Student: How can a small protein cover a site where greasy leucines and aromatic rings sit among lysines and acidic side chains? The target is an MmcQ/YjbR family DNA-binding protein from Fructilactobacillus lindneri, and the design is a 63-residue minibinder.

Target sequence: MITKKEVLDYVNDAYDTKPAYIFKKFPDYCVLKHTSNGKWYGIIMNVPEVKLGINGTAENYVIDLKVQKELVGLLQSKKGIFPAYHMNKEHWISVDLDIYENFKELKGLIDESYDLTS

Starting binder: QDPVDENGLTLVERLRRRFRRIREALRAQGIRTASERATERGEDVSPPFRAALREEGIEMPPQ

Here is the predicted structure of the unmutated complex.
Amino acid sequence: MITKKEVLDYVNDAYDTKPAYIFKKFPDYCVLKHTSNGKWYGIIMNVPEVKLGINGTAENYVIDLKVQKELVGLLQSKKGIFPAYHMNKEHWISVDLDIYENFKELKGLIDESYDLTS
Amino acid sequence: QDPVDENGLTLVERLRRRFRRIREALRAQGIRTASERATERGEDVSPPFRAALREEGIEMPPQ
Repeated sequence: MITKKEVLDYVNDAYDTKPAYIFKKFPDYCVLKHTSNGKWYGIIMNVPEVKLGINGTAENYVIDLKVQKELVGLLQSKKGIFPAYHMNKEHWISVDLDIYENFKELKGLIDESYDLTS
Repeated sequence: QDPVDENGLTLVERLRRRFRRIREALRAQGIRTASERATERGEDVSPPFRAALREEGIEMPPQ
């Protein structure tokens, strides 16, 4: 289990990112933006498990990240990685923070999204 | 759980590094990547979600 706080601490330390809470209907959704130009490199959402194709009644934190287009299918074969919720499924994935356990790999995916959107 | 190579890297890690090197080489030549072109065309947010954002008055990020 990876927490929203751990992700926010990482992006603050690595990129000086402050989460942007811009959604009136979804006050817990936050956008991770480049400080230089405001482009989005991540979005953290609490998502019902049914929207991810998981049996359950809980909401999980997910982070949507931009990835190399050619790797979308391979990444989705990993436990806890799903087709992107709300973002373009050709270039983005959803990582379920309650399921995905490898924080080192997640940092690598965050760094990749940051690079792809720079 | 994922198999690693002799350097401790998973397949995903190796491929990400390979694609990053390719992107860096293309950028050094001034060549726009498919990912950069998709962002420029406003394609990062899915059409249904873009419509929902518009209804809330949320402006899209700069292109």

Tutor: It has to bury nonpolar surface while leaving each charge with a partner or access to water. All the structures and changes in binding here come from prediction, not measurement.

Student: What do p.Arg23Lys and p.Glu56His do to the starting design?

Tutor: Predicted affinity is far lower. In helix 1, binder Arg23 hydrogen-bonds to target Gln68, pairs with Glu112 and Asp115, and rests against Leu116. Lysine may not span that network, but the variant has no reliable placement, and the edit to binder Glu56, at the interface rim, could contribute.

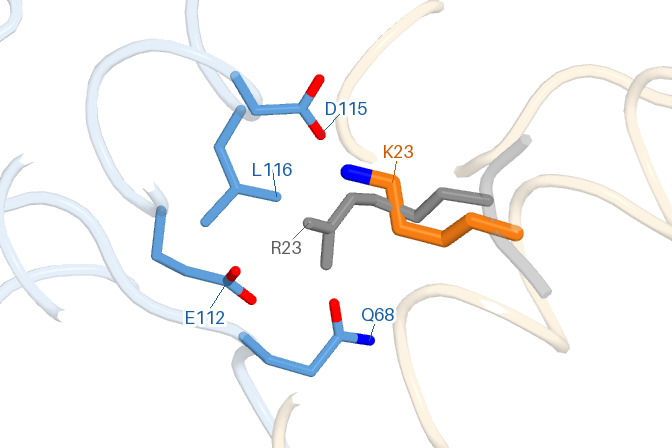
The p.Arg23Lys edit overlaid on the earlier pose, with the old side chain gray, the new one orange, and target Gln68, Glu112, Asp115 and Leu116 blue. These views use one predicted model apiece and draw its polar contacts as dashes; a bond that most other predictions lack is treated as absent in the text.

Student: And p.Arg20His?

Tutor: The modelled interaction gets much weaker, and the binder's position becomes uncertain. Binder Arg20 forms a salt bridge with target Asp115, which a shorter, mostly neutral histidine probably cannot maintain.

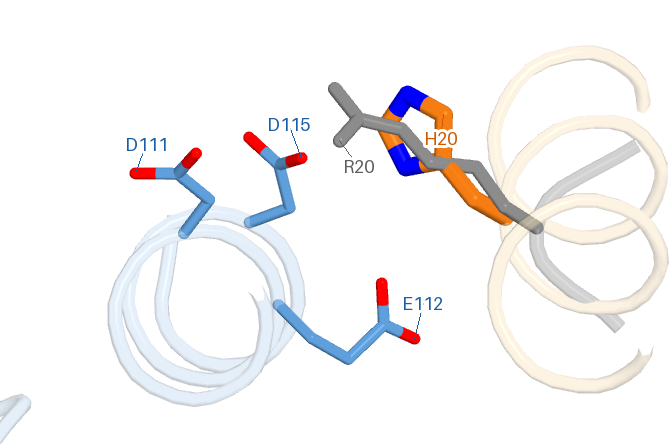
The p.Arg20His edit beside target Asp111, Glu112 and Asp115.

Student: What about p.Phe19Ile with p.Glu56Asp?

Tutor: That variant is predicted to bind far worse, with no dependable arrangement. Binder Phe19 lies against target Gln68, Glu70 and Leu71. Branched isoleucine may cover them less well than a flat ring, though the edits cannot be separated.

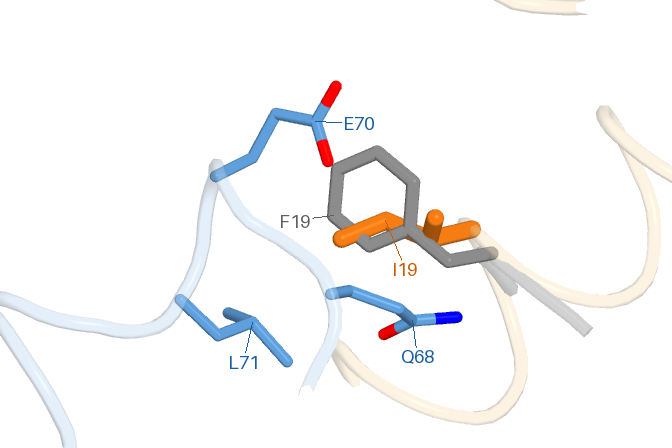
The p.Phe19Ile edit with target Gln68, Glu70 and Leu71.

Student: How does p.Leu15Arg fare?

Tutor: The predicted effect is strongly negative, leaving no clear binding mode. Binder Leu15 meets target Leu71, so arginine probably forces a charge onto a nonpolar patch.

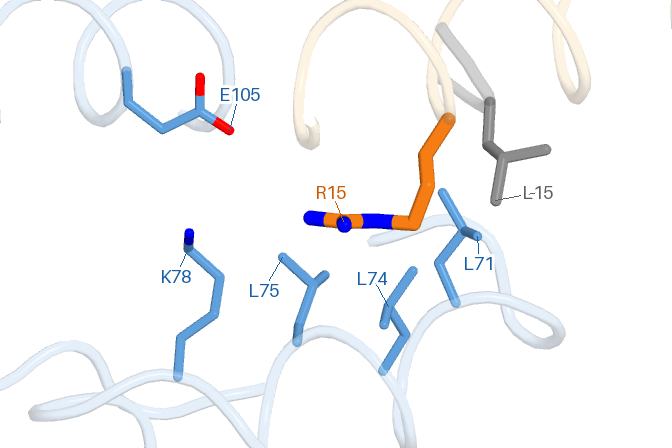
The p.Leu15Arg edit on the earlier pose, near target Leu71, Leu74, Leu75, Lys78 and Glu105.

Student: What follows from p.Arg27Met and p.Phe49Trp?

Tutor: Much lower predicted affinity, and an unresolved fit. Binder Arg27 engages both the charge and the backbone of target Asp115, while binder Phe49, in helix 3, nestles against target Phe23 and His86. Lost charge, an oversized ring or both could be responsible.

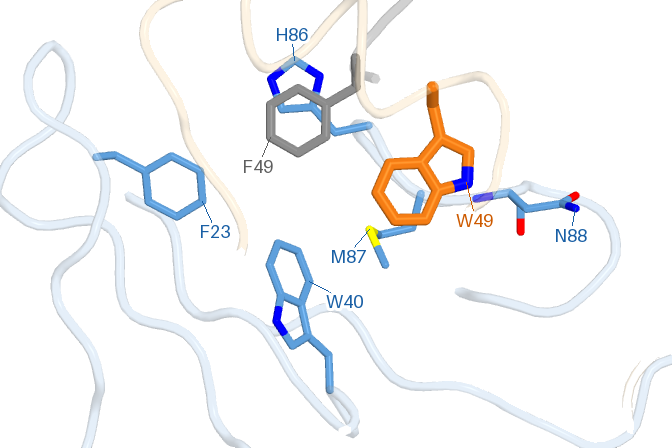
The p.Phe49Trp edit on the earlier pose, among target Phe23, Trp40, His86, Met87 and Asn88.

Student: And p.Arg23Glu with p.Phe49Ala?

Tutor: The modelled interaction gets far weaker. The new contacts are uncertain, but glutamate would face acidic target Glu112 and Asp115, and alanine would remove the ring against target Phe23 and His86. Either could be costly.

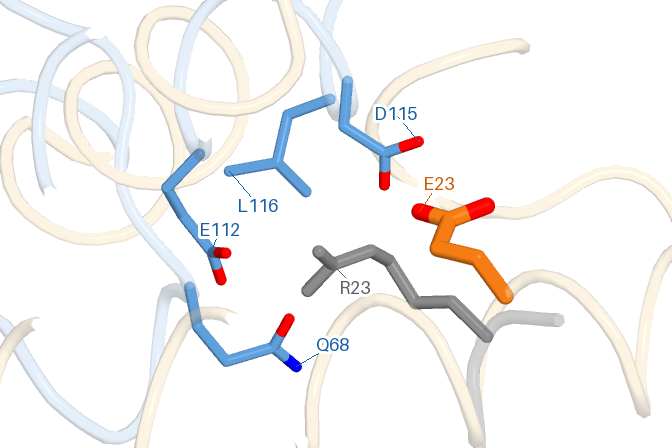
The p.Arg23Glu edit on the earlier pose, with target Gln68, Glu112, Asp115 and Leu116.

Student: What does p.Phe19Ala do alone?

Tutor: It is predicted to bind far worse, with no trustworthy placement. This isolates binder position 19, suggesting that the ring's coverage of target Gln68, Glu70 and Leu71 matters.

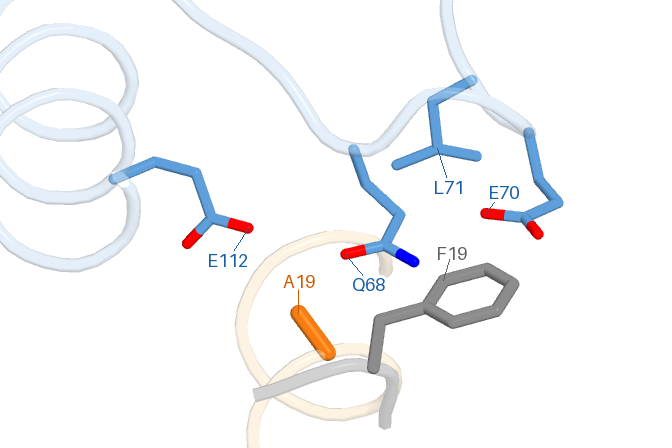
The p.Phe19Ala edit on the earlier pose, near target Gln68, Glu70, Leu71 and Glu112.

Student: What about p.Glu43Gly, in a loop?

Tutor: Predicted affinity is much lower, and the complex is poorly defined. Binder Glu43 hydrogen-bonds to target Asn88 through its backbone, which glycine retains, so the contact alone doesn't explain this. Glycine may loosen the loop.

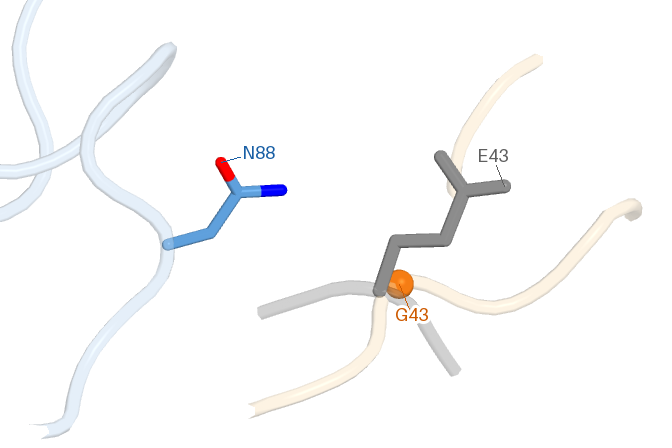
The p.Glu43Gly edit on the earlier pose, beside target Asn88.

Student: And p.Arg27Leu plus p.Asp44Tyr?

Tutor: The predicted effect is strongly negative, without a settled geometry. Binder Asp44 pairs with target Lys66, hydrogen-bonds and leans against Trp92, and meets Asn88 backbone to backbone. Bulky, neutral tyrosine may disrupt this, while leucine cannot replace binder Arg27's salt bridge.

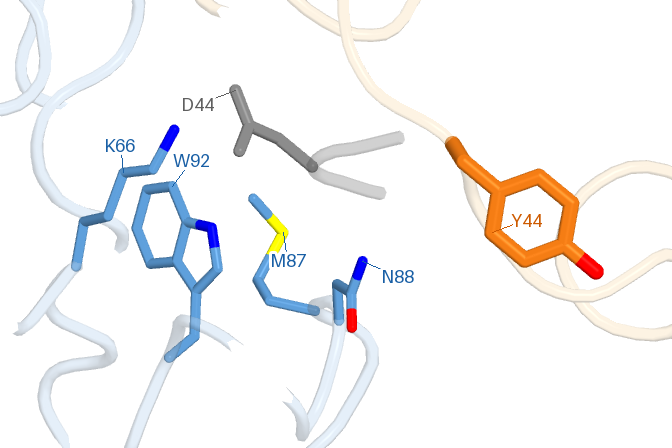
The p.Asp44Tyr edit on the earlier pose, with target Lys66, Met87, Asn88 and Trp92.

Student: How about p.Arg27His with p.Ser35Tyr?

Tutor: The modelled interaction gets much weaker, with no credible placement. Binder Ser35, in helix 2, hydrogen-bonds to target Lys66. Tyrosine may crowd that spot, and histidine probably loses the pairing with target Asp115. The starting design is still the running best.

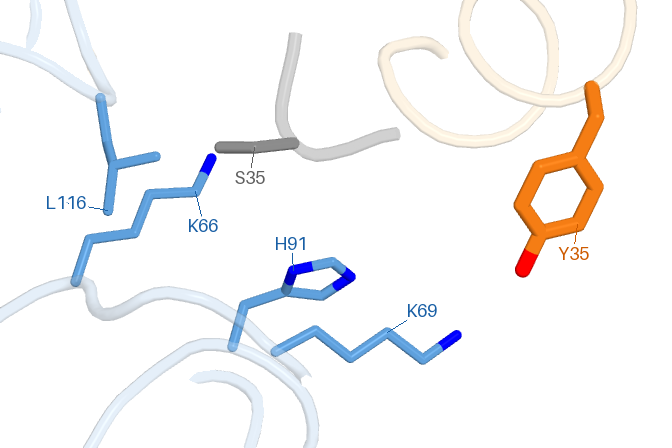
The p.Ser35Tyr edit on the earlier pose, near target Lys66, Lys69, His91 and Leu116.

Student: What happens with p.Arg16Leu and p.Pro48Ala?

Tutor: Predicted affinity is far higher, and this becomes the running best. Binder Leu16 gives up arginine's hydrogen bond to the target Gly108 backbone, stays against Gly108 and Glu112, and adds Leu109, suggesting that the patch suits a nonpolar side chain. Binder Glu13 gains a salt bridge to target Lys104, while binder Val12 loses target Leu74 and binder Ser35 loses its side-chain bond to target Lys66. Binder position 48 makes no lasting contact either way, but alanine might help helix 3, so neither edit gets sole credit.

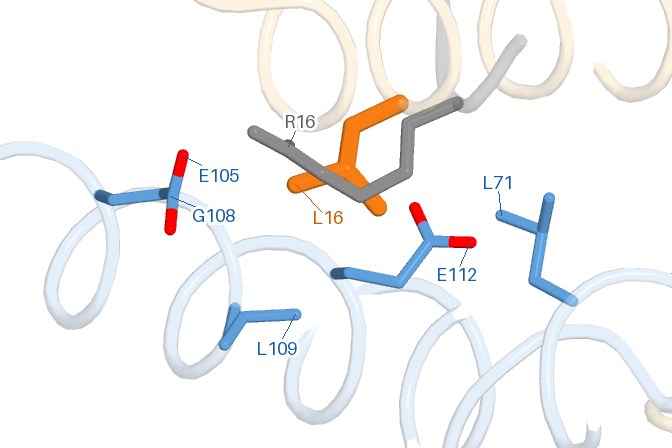
The p.Arg16Leu edit among target Leu71, Glu105, Gly108, Leu109 and Glu112.

Student: From there, what about p.Glu13Arg and p.Phe19Lys?

Tutor: The variant is predicted to bind far worse, and its position is unclear. Arginine would turn the pairing with target Lys104 into repulsion, and lysine replaces the ring against target Leu71 with a flexible, charged chain. Both may contribute.

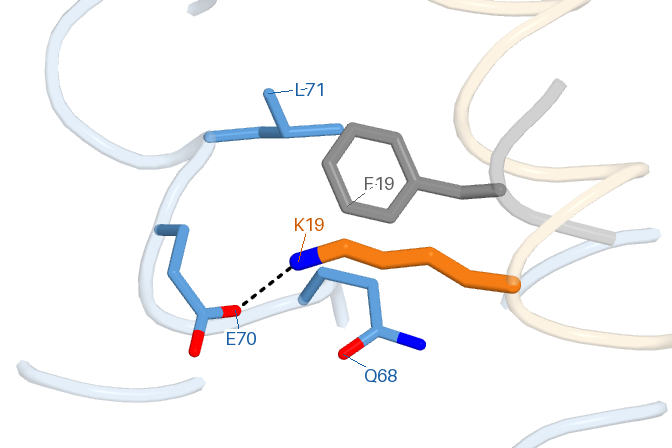
The p.Phe19Lys edit with target Gln68, Glu70 and Leu71.

Student: And p.Gln29Leu with p.Glu59Pro?

Tutor: The predicted effect is positive, so both join the running best. Contacts hardly explain it: binder position 29 has no persistent target partner before or after, and binder Pro59 only grazes target Trp40. Proline might stiffen its loop, or leucine might support helix 1.

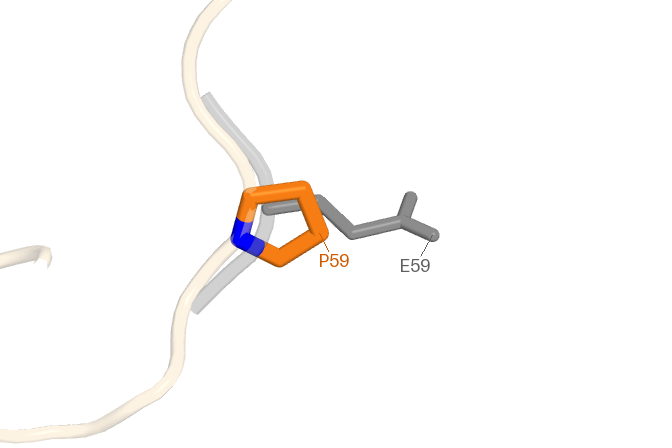
The p.Glu59Pro edit, with no target residue near enough to draw.

Student: What do p.Glu36Gln and p.Pro61Ile do?

Tutor: The modelled interaction gets far weaker. Binder position 36 loses a faint touch on target Leu116, and Ile61 lies against target Gly38 and Lys39 instead of proline's partner, Trp40. Binder Ser35 regains its bond to target Lys66, but binder Arg20 loses its salt bridge to target Asp115, and binder Thr33 its bond to target Gln68, suggesting a wider shift.

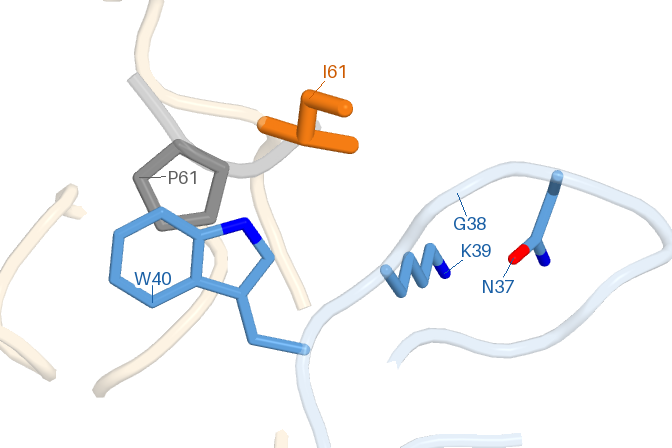
The p.Pro61Ile edit beside target Asn37, Gly38, Lys39 and Trp40.

Student: How do p.Val45Phe and p.Pro59Glu fare?

Tutor: Predicted affinity is lower. Binder Phe45 keeps valine's contact with target Met87 and adds Trp40, but binder Glu59 no longer brushes that tryptophan, and binder Pro62 leaves target Lys39. That fits a useful proline at position 59, although the larger ring could also be at fault.

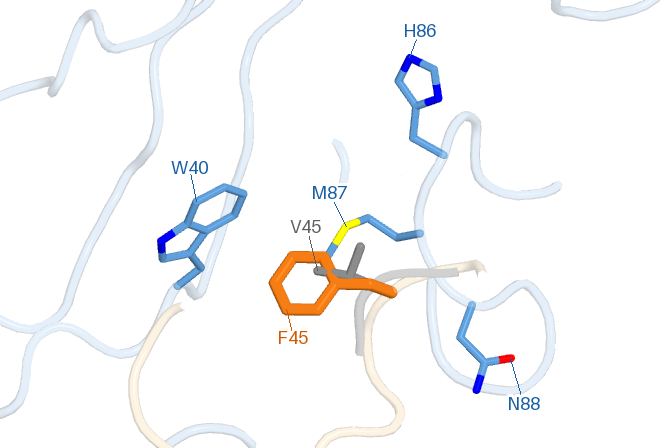
The p.Val45Phe edit with target Trp40, His86, Met87 and Asn88.

Student: What about p.Ala52Leu?

Tutor: It is predicted to bind better and becomes the running best. Where alanine makes no lasting contact, binder Leu52 reaches from helix 3 to target Phe23 and Phe26, plausibly burying more aromatic surface. Binder Phe49 also gains target Ile43, and binder Glu56 settles against target Phe23 and Lys24.

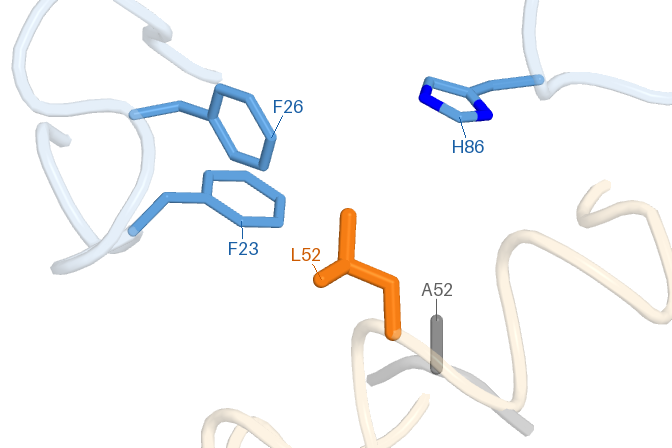
The p.Ala52Leu edit near target Phe23, Phe26 and His86.

Student: And p.Glu13Asn with p.Arg20Tyr?

Tutor: The predicted effect is strongly negative. Binder Asn13 loses the salt bridge to target Lys104. Binder Tyr20 still touches target Asp115, but lacks arginine's salt bridges to Glu112 and Asp115 and its bond to the Asp111 backbone. Binder Glu55 also parts from target Lys25. Lost charge pairing is the likely cause.

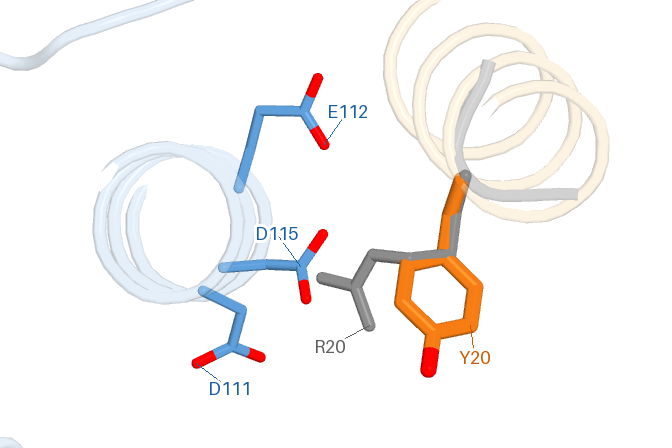
The p.Arg20Tyr edit beside target Asp111, Glu112 and Asp115.

Student: Which design is best overall?

Tutor: The one carrying p.Arg16Leu, p.Gln29Leu, p.Pro48Ala, p.Ala52Leu and p.Glu59Pro, whose predicted affinity is far higher than the starting design's.

Final binder: QDPVDENGLTLVERLLRRFRRIREALRALGIRTASERATERGEDVSPAFRALLREEGIPMPPQ

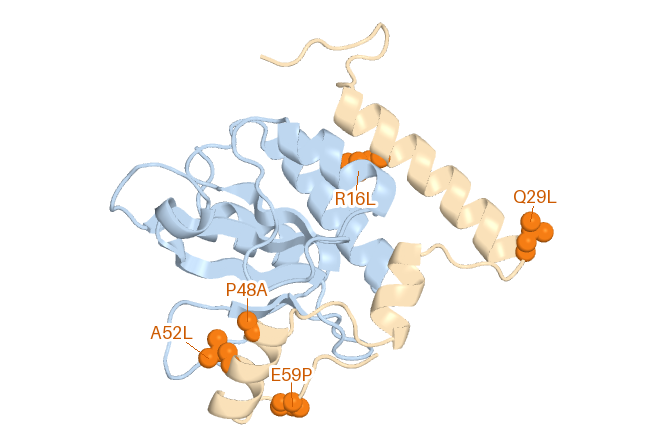
The whole final complex, with the target pale blue, the binder pale orange, and side chains that differ from the start as orange spheres.

Student: So what does this target want from a binder?

Tutor: The predictions favor arginines at binder positions 20, 23 and 27, facing the acidic patch around target Glu112 and Asp115, though only position 20 is edited alone. They favor binder Leu15 and Phe19 against target Leu71, and binder Leu52 against target Phe23 and Phe26. On the evidence of paired edits, they also favor nonpolar binder Leu16 and Phe49, acidic Glu13 and Asp44 opposite target lysines, a small Ser35, and loop prolines at 59 and 61.

They argue against putting charges on nonpolar patches, shrinking the binder's aromatic anchors, removing paired charges, or placing glycine at binder position 43. Added nonpolar bulk looks most promising where it reaches uncovered hydrophobic surface and leaves the salt bridges intact.